A leucine on one helix of the flagellar protein FlaF, from Hyphomicrobiales, lay in the middle of this binding site, touched by three separate loops of a 116-residue nanobody. All structures and binding effects described here came from computation, not from measurement.

Target sequence: MQHGHNAYASAARTNQSVVSPRELEASLLIKAAARLQSIADEWATRERELDDALGYNRKLWTLLVSAVVAEDNLLPIGIKTNIISLANFIFNQTFKIAASPTPQSLAVLIGINREIAAGLRNR

Starting nanobody: QLQLVESGGGLVQAGGSLRLSCTASGSSDTMGWFRQGPGKEREFVAVIYWNVDDNYYVDSVKGRFTISRDNAKNTLYLQMNSLKSEDTAVYYCAAARGLLLEAGYWGKGTRVTVSS

Residues were numbered sequentially along each chain, not by an antibody scheme. The central leucine was target L63, and binder D29, N51 and L99 rested on it. On another helix, target L24 met binder F44, V47 and Y56, target L28 met binder Y49, and target K31 formed a salt bridge with binder D54. Each design was made from, and compared with, the best one so far, called the incumbent.

The first design carried V52W+G98S. Binder V52 had rested against target Y56, K59 and L60, while G98 had only grazed target L63, S66 and A67. The pair was a predicted loss for binding. No reliable pose emerged. Both replacements added bulk, so crowding was plausible, but neither could be blamed individually.

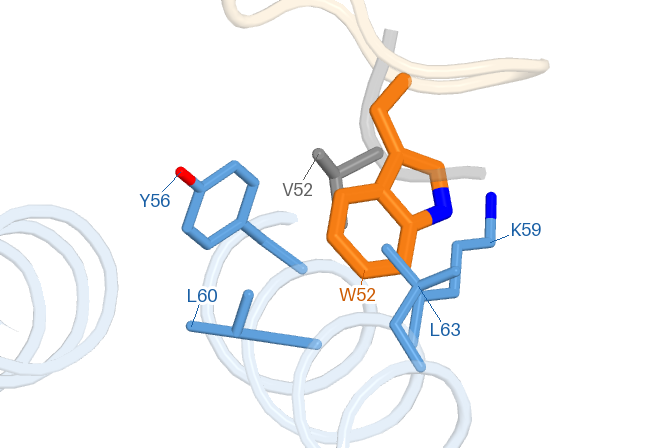
V52W laid onto the earlier pose, with the old side chain in gray, the new one in orange, and target Y56, K59, L60 and L63 in blue. Only one of the repeated predictions is pictured each time, with dashes for its possible hydrogen bonds; only those that persist from model to model count as bonds in the text.

Y49F removed the hydroxyl from a binder tyrosine that lay against target L28. The variant was predicted to lose affinity. It could not be placed with confidence even though the ring remained, which suggested a role for the hydroxyl that the starting contacts did not reveal.

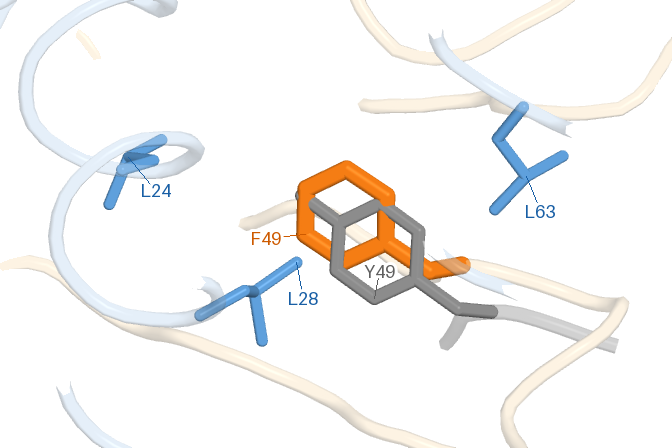
Y49F beside target L24, L28 and L63.

Y49L exchanged the same tyrosine, the partner of target L28, for a branched aliphatic side chain. This tended to worsen modelled binding. The complex was left uncertain. Taken with the phenylalanine result, it implied that hydrophobicity alone was not enough at this position.

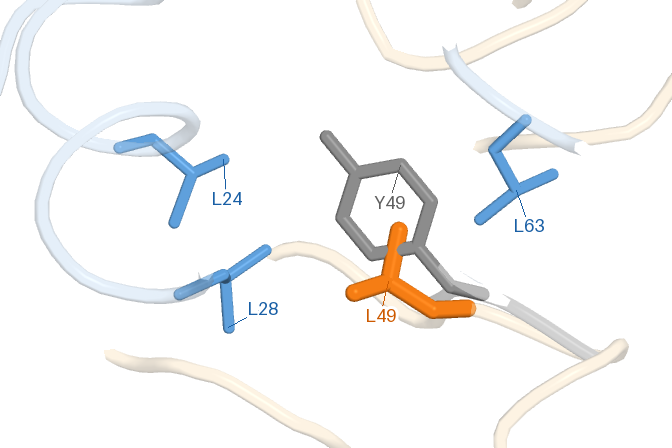
Y49L with target L24, L28 and L63.

N51L+L99G altered two binder residues that touched target L63. L99 had also formed a backbone-to-backbone hydrogen bond with it and contacted target E25, L60 and L64. The change decreased predicted affinity. No dependable pose was found. Glycine removed a well-surrounded side chain and may have loosened the loop, although this design alone could not separate the two replacements.

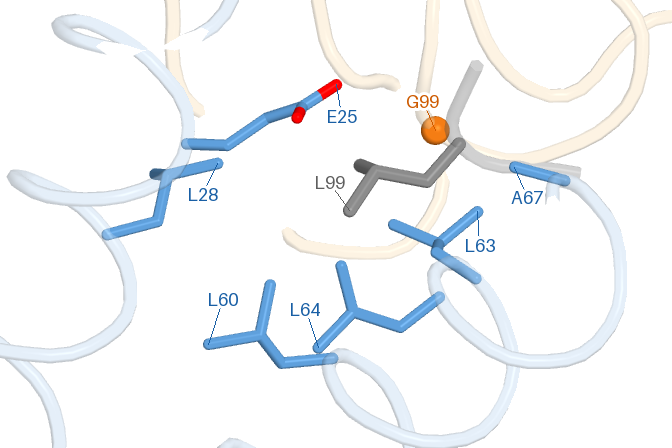
L99G among target E25, L28, L60, L63, L64 and A67.

E102Q neutralized a binder glutamate that had only brushed target R22 and R123. It was a computed loss for binding. The variant had no well-defined placement. Attraction to the two arginines may have mattered, since charges act without close packing, but such faint contacts made this a tentative explanation.

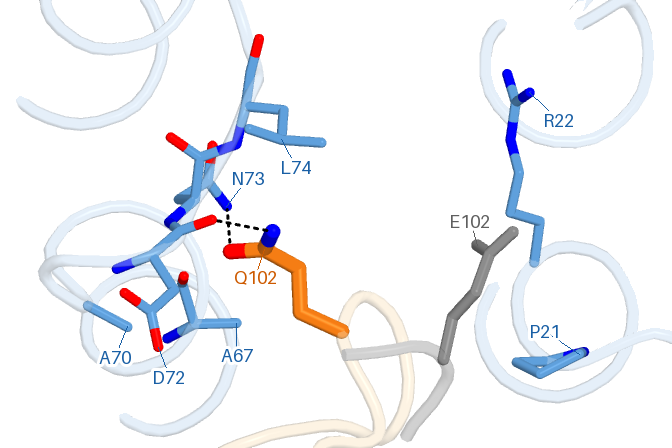
E102Q near target P21, R22, A67, D72 and N73.

G98D put an acidic side chain on the binder glycine that skimmed target L63, S66 and A67. The variant was expected to lose affinity. Its pose was unresolved. Aspartate may have lacked room or a charged partner there, or the loop may have needed the backbone freedom of glycine.

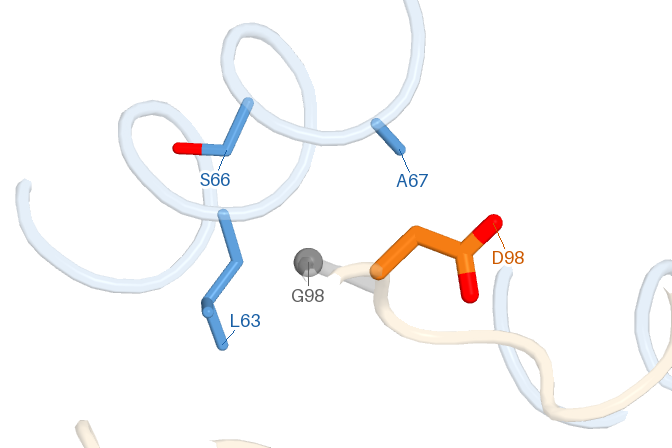
G98D laid onto the earlier pose, beside target L63, S66 and A67.

L99R placed a long, positive side chain where the binder leucine had nestled among target E25, L60, L63 and L64. It tended to worsen binding in the prediction. No trustworthy complex resulted. Pairing with E25 was conceivable, but burying a charge among three leucines probably cost more than it could return.

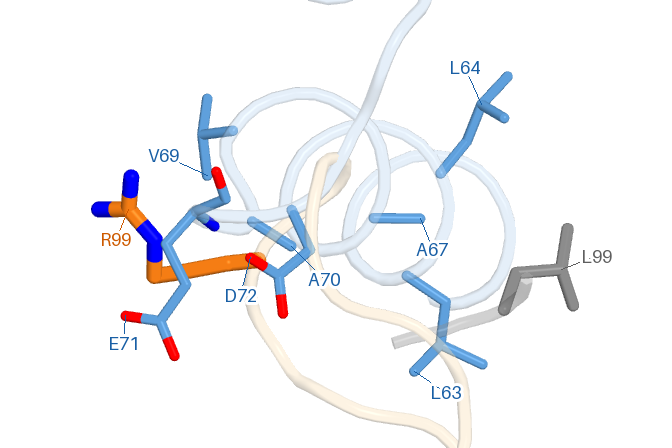
L99R laid onto the earlier pose, with target L63, L64, A67, A70 and D72.

L99I swapped that leucine, in contact with the same target residues, for its isomer. The change lowered computed affinity. The nanobody again had no secure placement. Isoleucine is similarly hydrophobic but branches closer to the backbone, so the position appeared to depend on shape as well.

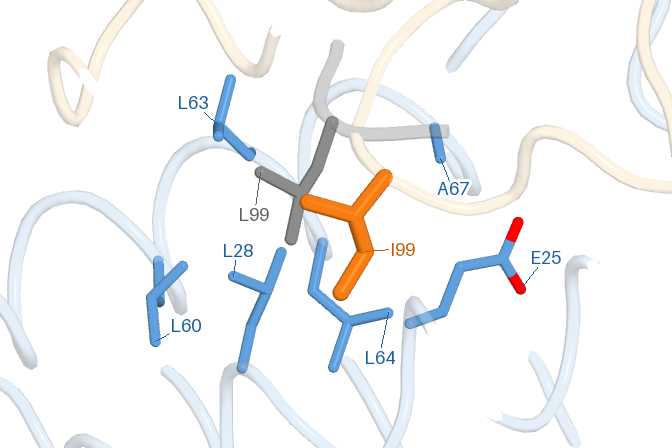
L99I among target E25, L60, L63 and L64.

N51L, this time alone, replaced the binder asparagine that leaned on target L63. It was a predicted gain for binding and became the incumbent. The new leucine kept L63 and reached target K59, while the pose shifted and binder Y56 gained contact with target L28. A nonpolar side chain probably suited L63 and the hydrocarbon stem of K59 better than an amide did. The result also pointed to L99G as the harmful half of the earlier pair.

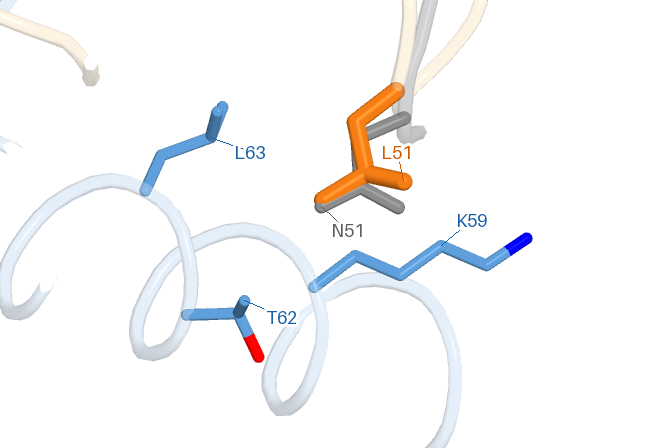
N51L beside target K59, T62 and L63.

V52D, made on the N51L background, introduced a carboxylate where the binder valine met target Y56, K59 and L60. The variant was predicted to lose affinity. No clear pose was obtained. Despite the nearby lysine, the patch seemed too nonpolar to repay the cost of stripping water from aspartate.

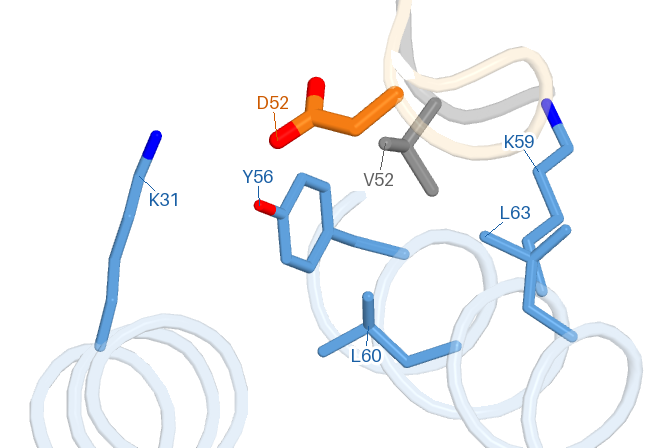
V52D laid onto the earlier pose, with target K31, Y56, K59, L60 and L63.

V52L added one carbon to the same binder side chain, which faced target Y56, K59 and L60. It tended to improve modelled binding, and N51L+V52L became the incumbent. L52 retained those partners and added target L63, and binder L99 picked up a contact with target L60 that the previous incumbent lacked. The longer hydrophobic side chain likely filled this patch more completely.

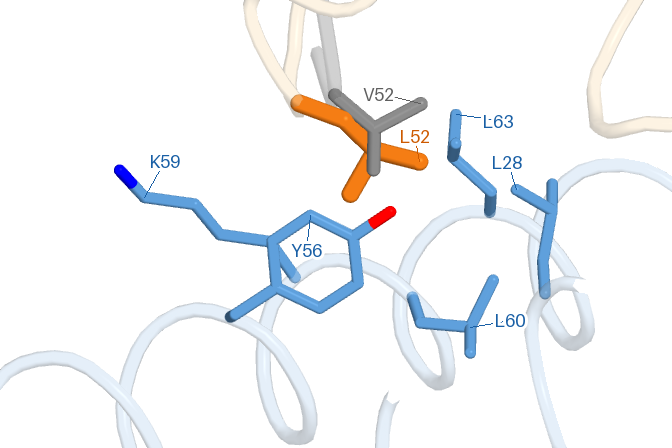
V52L among target L28, Y56, K59, L60 and L63.

G98T+E102V put two beta-branched residues into the binder's third binding loop, CDR3. G98 had lain at the fringe of target L63, S66 and A67, and E102 by then rested on target P21. The change sharply decreased predicted affinity. There was no reliable pose to inspect. A cramped loop or the missing charge could each have contributed.

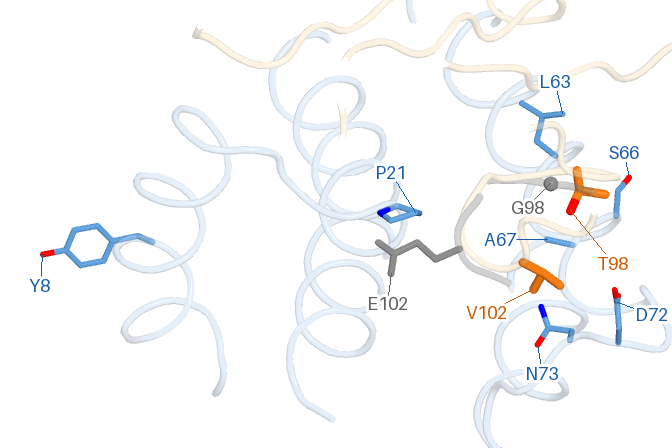
G98T+E102V with target P21, L63, S66, A67, D72 and N73.

L52F+G98A enlarged the binder leucine that contacted target Y56, K59, L60 and L63, and added a methyl to the glycine near target L63, S66 and A67. The combination was a large computed loss for binding. Its placement was uncertain. Every design that replaced G98 had fared worse, but the aromatic ring at 52 could equally have been a poor fit.

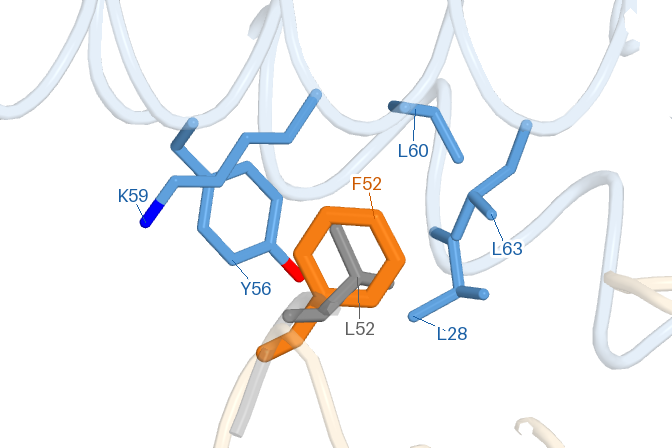
L52F beside target L28, Y56, K59, L60 and L63.

A103M lengthened a binder alanine that had no consistent contact with the target. The variant was predicted to keep roughly the affinity of the incumbent and was not adopted. Methionine reached L75 in a target loop, while binder D54 stopped packing against target Y56. The gain in one place may have offset the loss in the other.

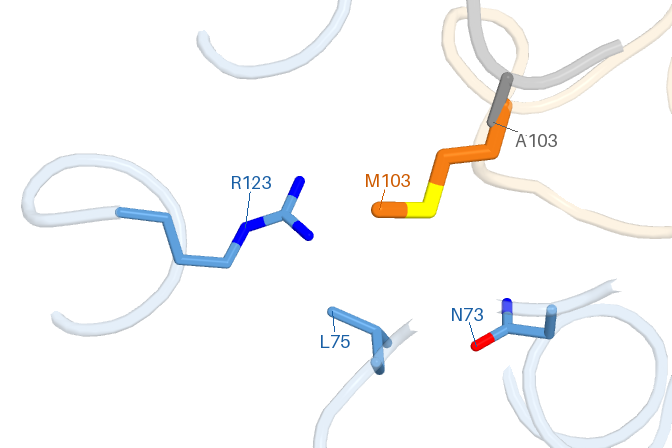
A103M near target N73, L75 and R123.

L99S+E102F made one binder position small and polar and another aromatic. L99 had sat against target E25, L60, L63 and L64, and E102 against target P21. The pair tended to worsen predicted binding. In a shifted pose, S99 touched target L63 and L64 and hydrogen-bonded to E25 and the L63 backbone, while F102 lay on target A67 and N73. Binder Y49 gained a hydrogen bond to target E25 and packing against E25 and L63. However, binder D29 left target L63, and binder D54 lost both its hydrogen bond and its packing with target Y56. The new contacts apparently did not make up for those surrendered.

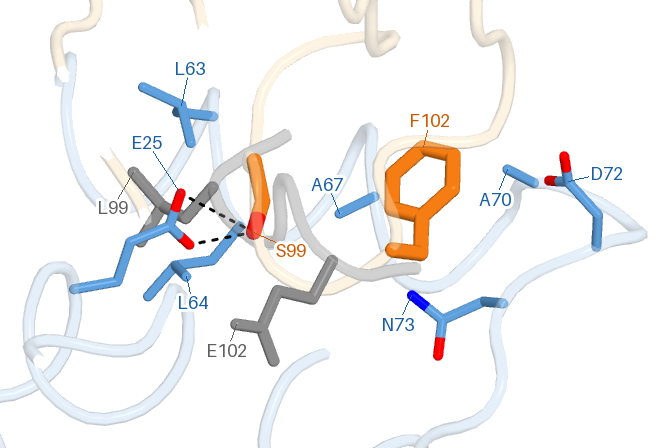
L99S+E102F with target E25, L63, L64, A67 and N73.

D54E+A103M extended two binder side chains. D54 had formed a salt bridge with target K31 and had both hydrogen-bonded to and leaned on target Y56, whereas A103 had no steady partner. The change greatly increased predicted affinity, and both replacements joined the incumbent. E54 kept the interactions of the aspartate, and M103 covered target L74 and L75. Binder Y49 gained packing and a hydrogen bond with target E25, while binder L99 lost target L60. Since A103M alone had been about neutral, the gain appeared to need D54E, by itself or together with the methionine. The longer acid may have held its partners while letting the nanobody settle toward the target loop.

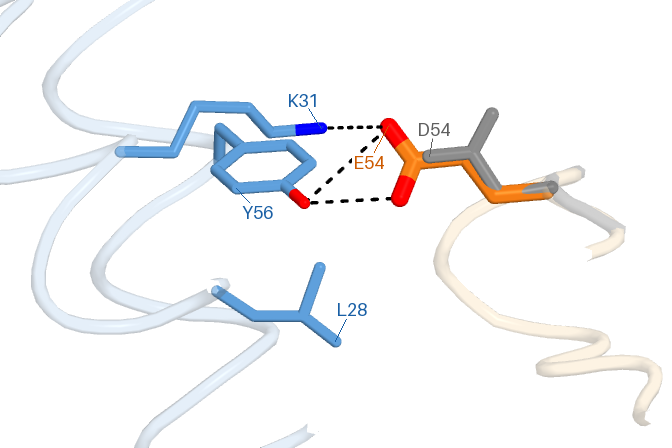
D54E with the old binder laid onto the new pose, beside target L28, K31 and Y56.

Y49F+L99R changed two binder residues that met target E25. Y49 had hydrogen-bonded to it and also touched target L24 and L28, while L99 had contacted target L63 and L64 and bonded to the L63 backbone. The pair was a large predicted loss for binding. No credible pose remained. Each replacement had been unfavorable alone in the starting nanobody, and the improved interface seemingly could not absorb a missing hydroxyl together with a charge among leucines.

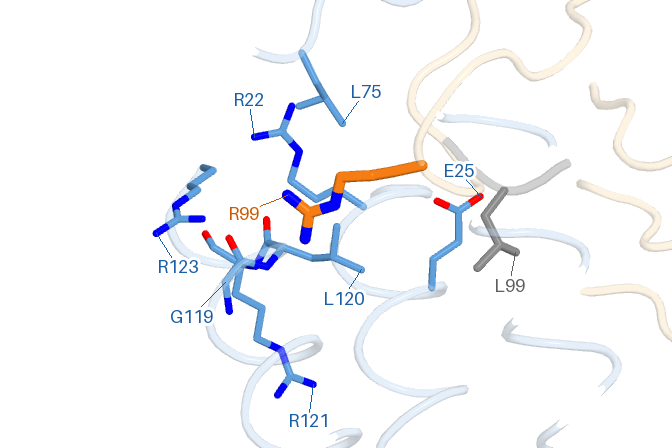
L99R laid onto the earlier pose, with target R22, E25, L75, L120 and R123.

L100Y+E102I replaced a binder leucine that touched target A67 and hydrogen-bonded through its backbone to target E25, along with the glutamate lying on target P21. The variant was expected to lose much of its affinity. It could not be positioned reliably. Tyrosine may have disturbed the loop near E25, although every other design lacking E102 had also fallen behind, and the two effects were not separated.

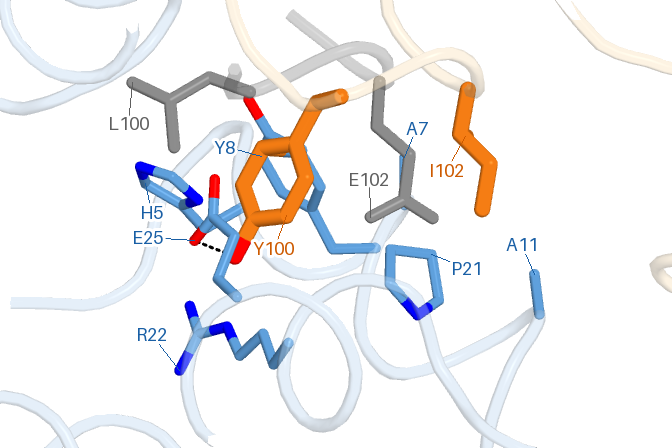
L100Y+E102I near target Y8, P21, R22 and E25.

The best design overall was N51L+V52L+D54E+A103M, which had a confidently modelled interface and was predicted to bind far better than the starting nanobody.

Its sequence: QLQLVESGGGLVQAGGSLRLSCTASGSSDTMGWFRQGPGKEREFVAVIYWLLDENYYVDSVKGRFTISRDNAKNTLYLQMNSLKSEDTAVYYCAAARGLLLEMGYWGKGTRVTVSS

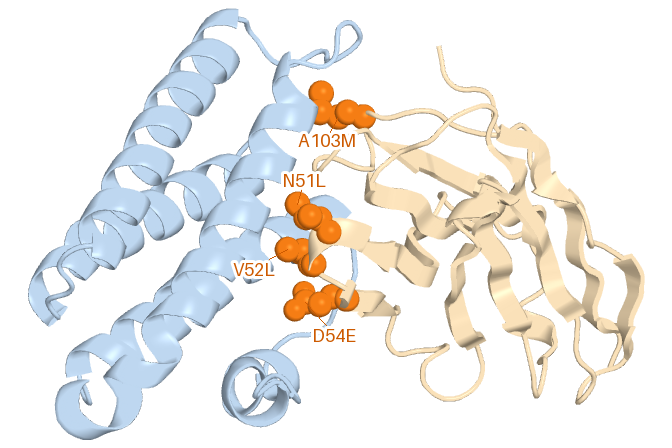
The whole final complex, with the target in pale blue, the binder in pale orange, and the side chains of N51L+V52L+D54E+A103M as orange spheres.

The predictions favored a binder that surrounded target L63 with leucines at positions 51, 52 and 99, covering the helical face from target Y56 to L64. Polar contacts bordered this patch. Binder E54 held target K31 and Y56, while target E25 accepted hydrogen bonds from binder Y49 and the backbone of binder L100 and L101. Methionine at binder position 103 reached target L74 and L75, but came with a gain only alongside E54. At the rim, binder F34, F44, L101 and E102 gathered around target P21, and binder D59 and Y105 hydrogen-bonded to target S17 and D72, respectively, although most of these positions were never varied.

The predictions also favored keeping the binder's tyrosine at 49, glycine at 98 and glutamate at 102. They disfavored aspartate at 52 or 98, arginine or even isoleucine at 99, and side chains without the hydroxyl at 49. Aromatic residues at 52 or 100, small ones at 99 and hydrophobic ones at 102 also looked unfavorable, though they appeared only in paired replacements. On the whole, the modelled target preferred well-fitted aliphatic side chains against its leucines, with acidic and hydrogen-bonding groups long enough to reach the charged residues beside them.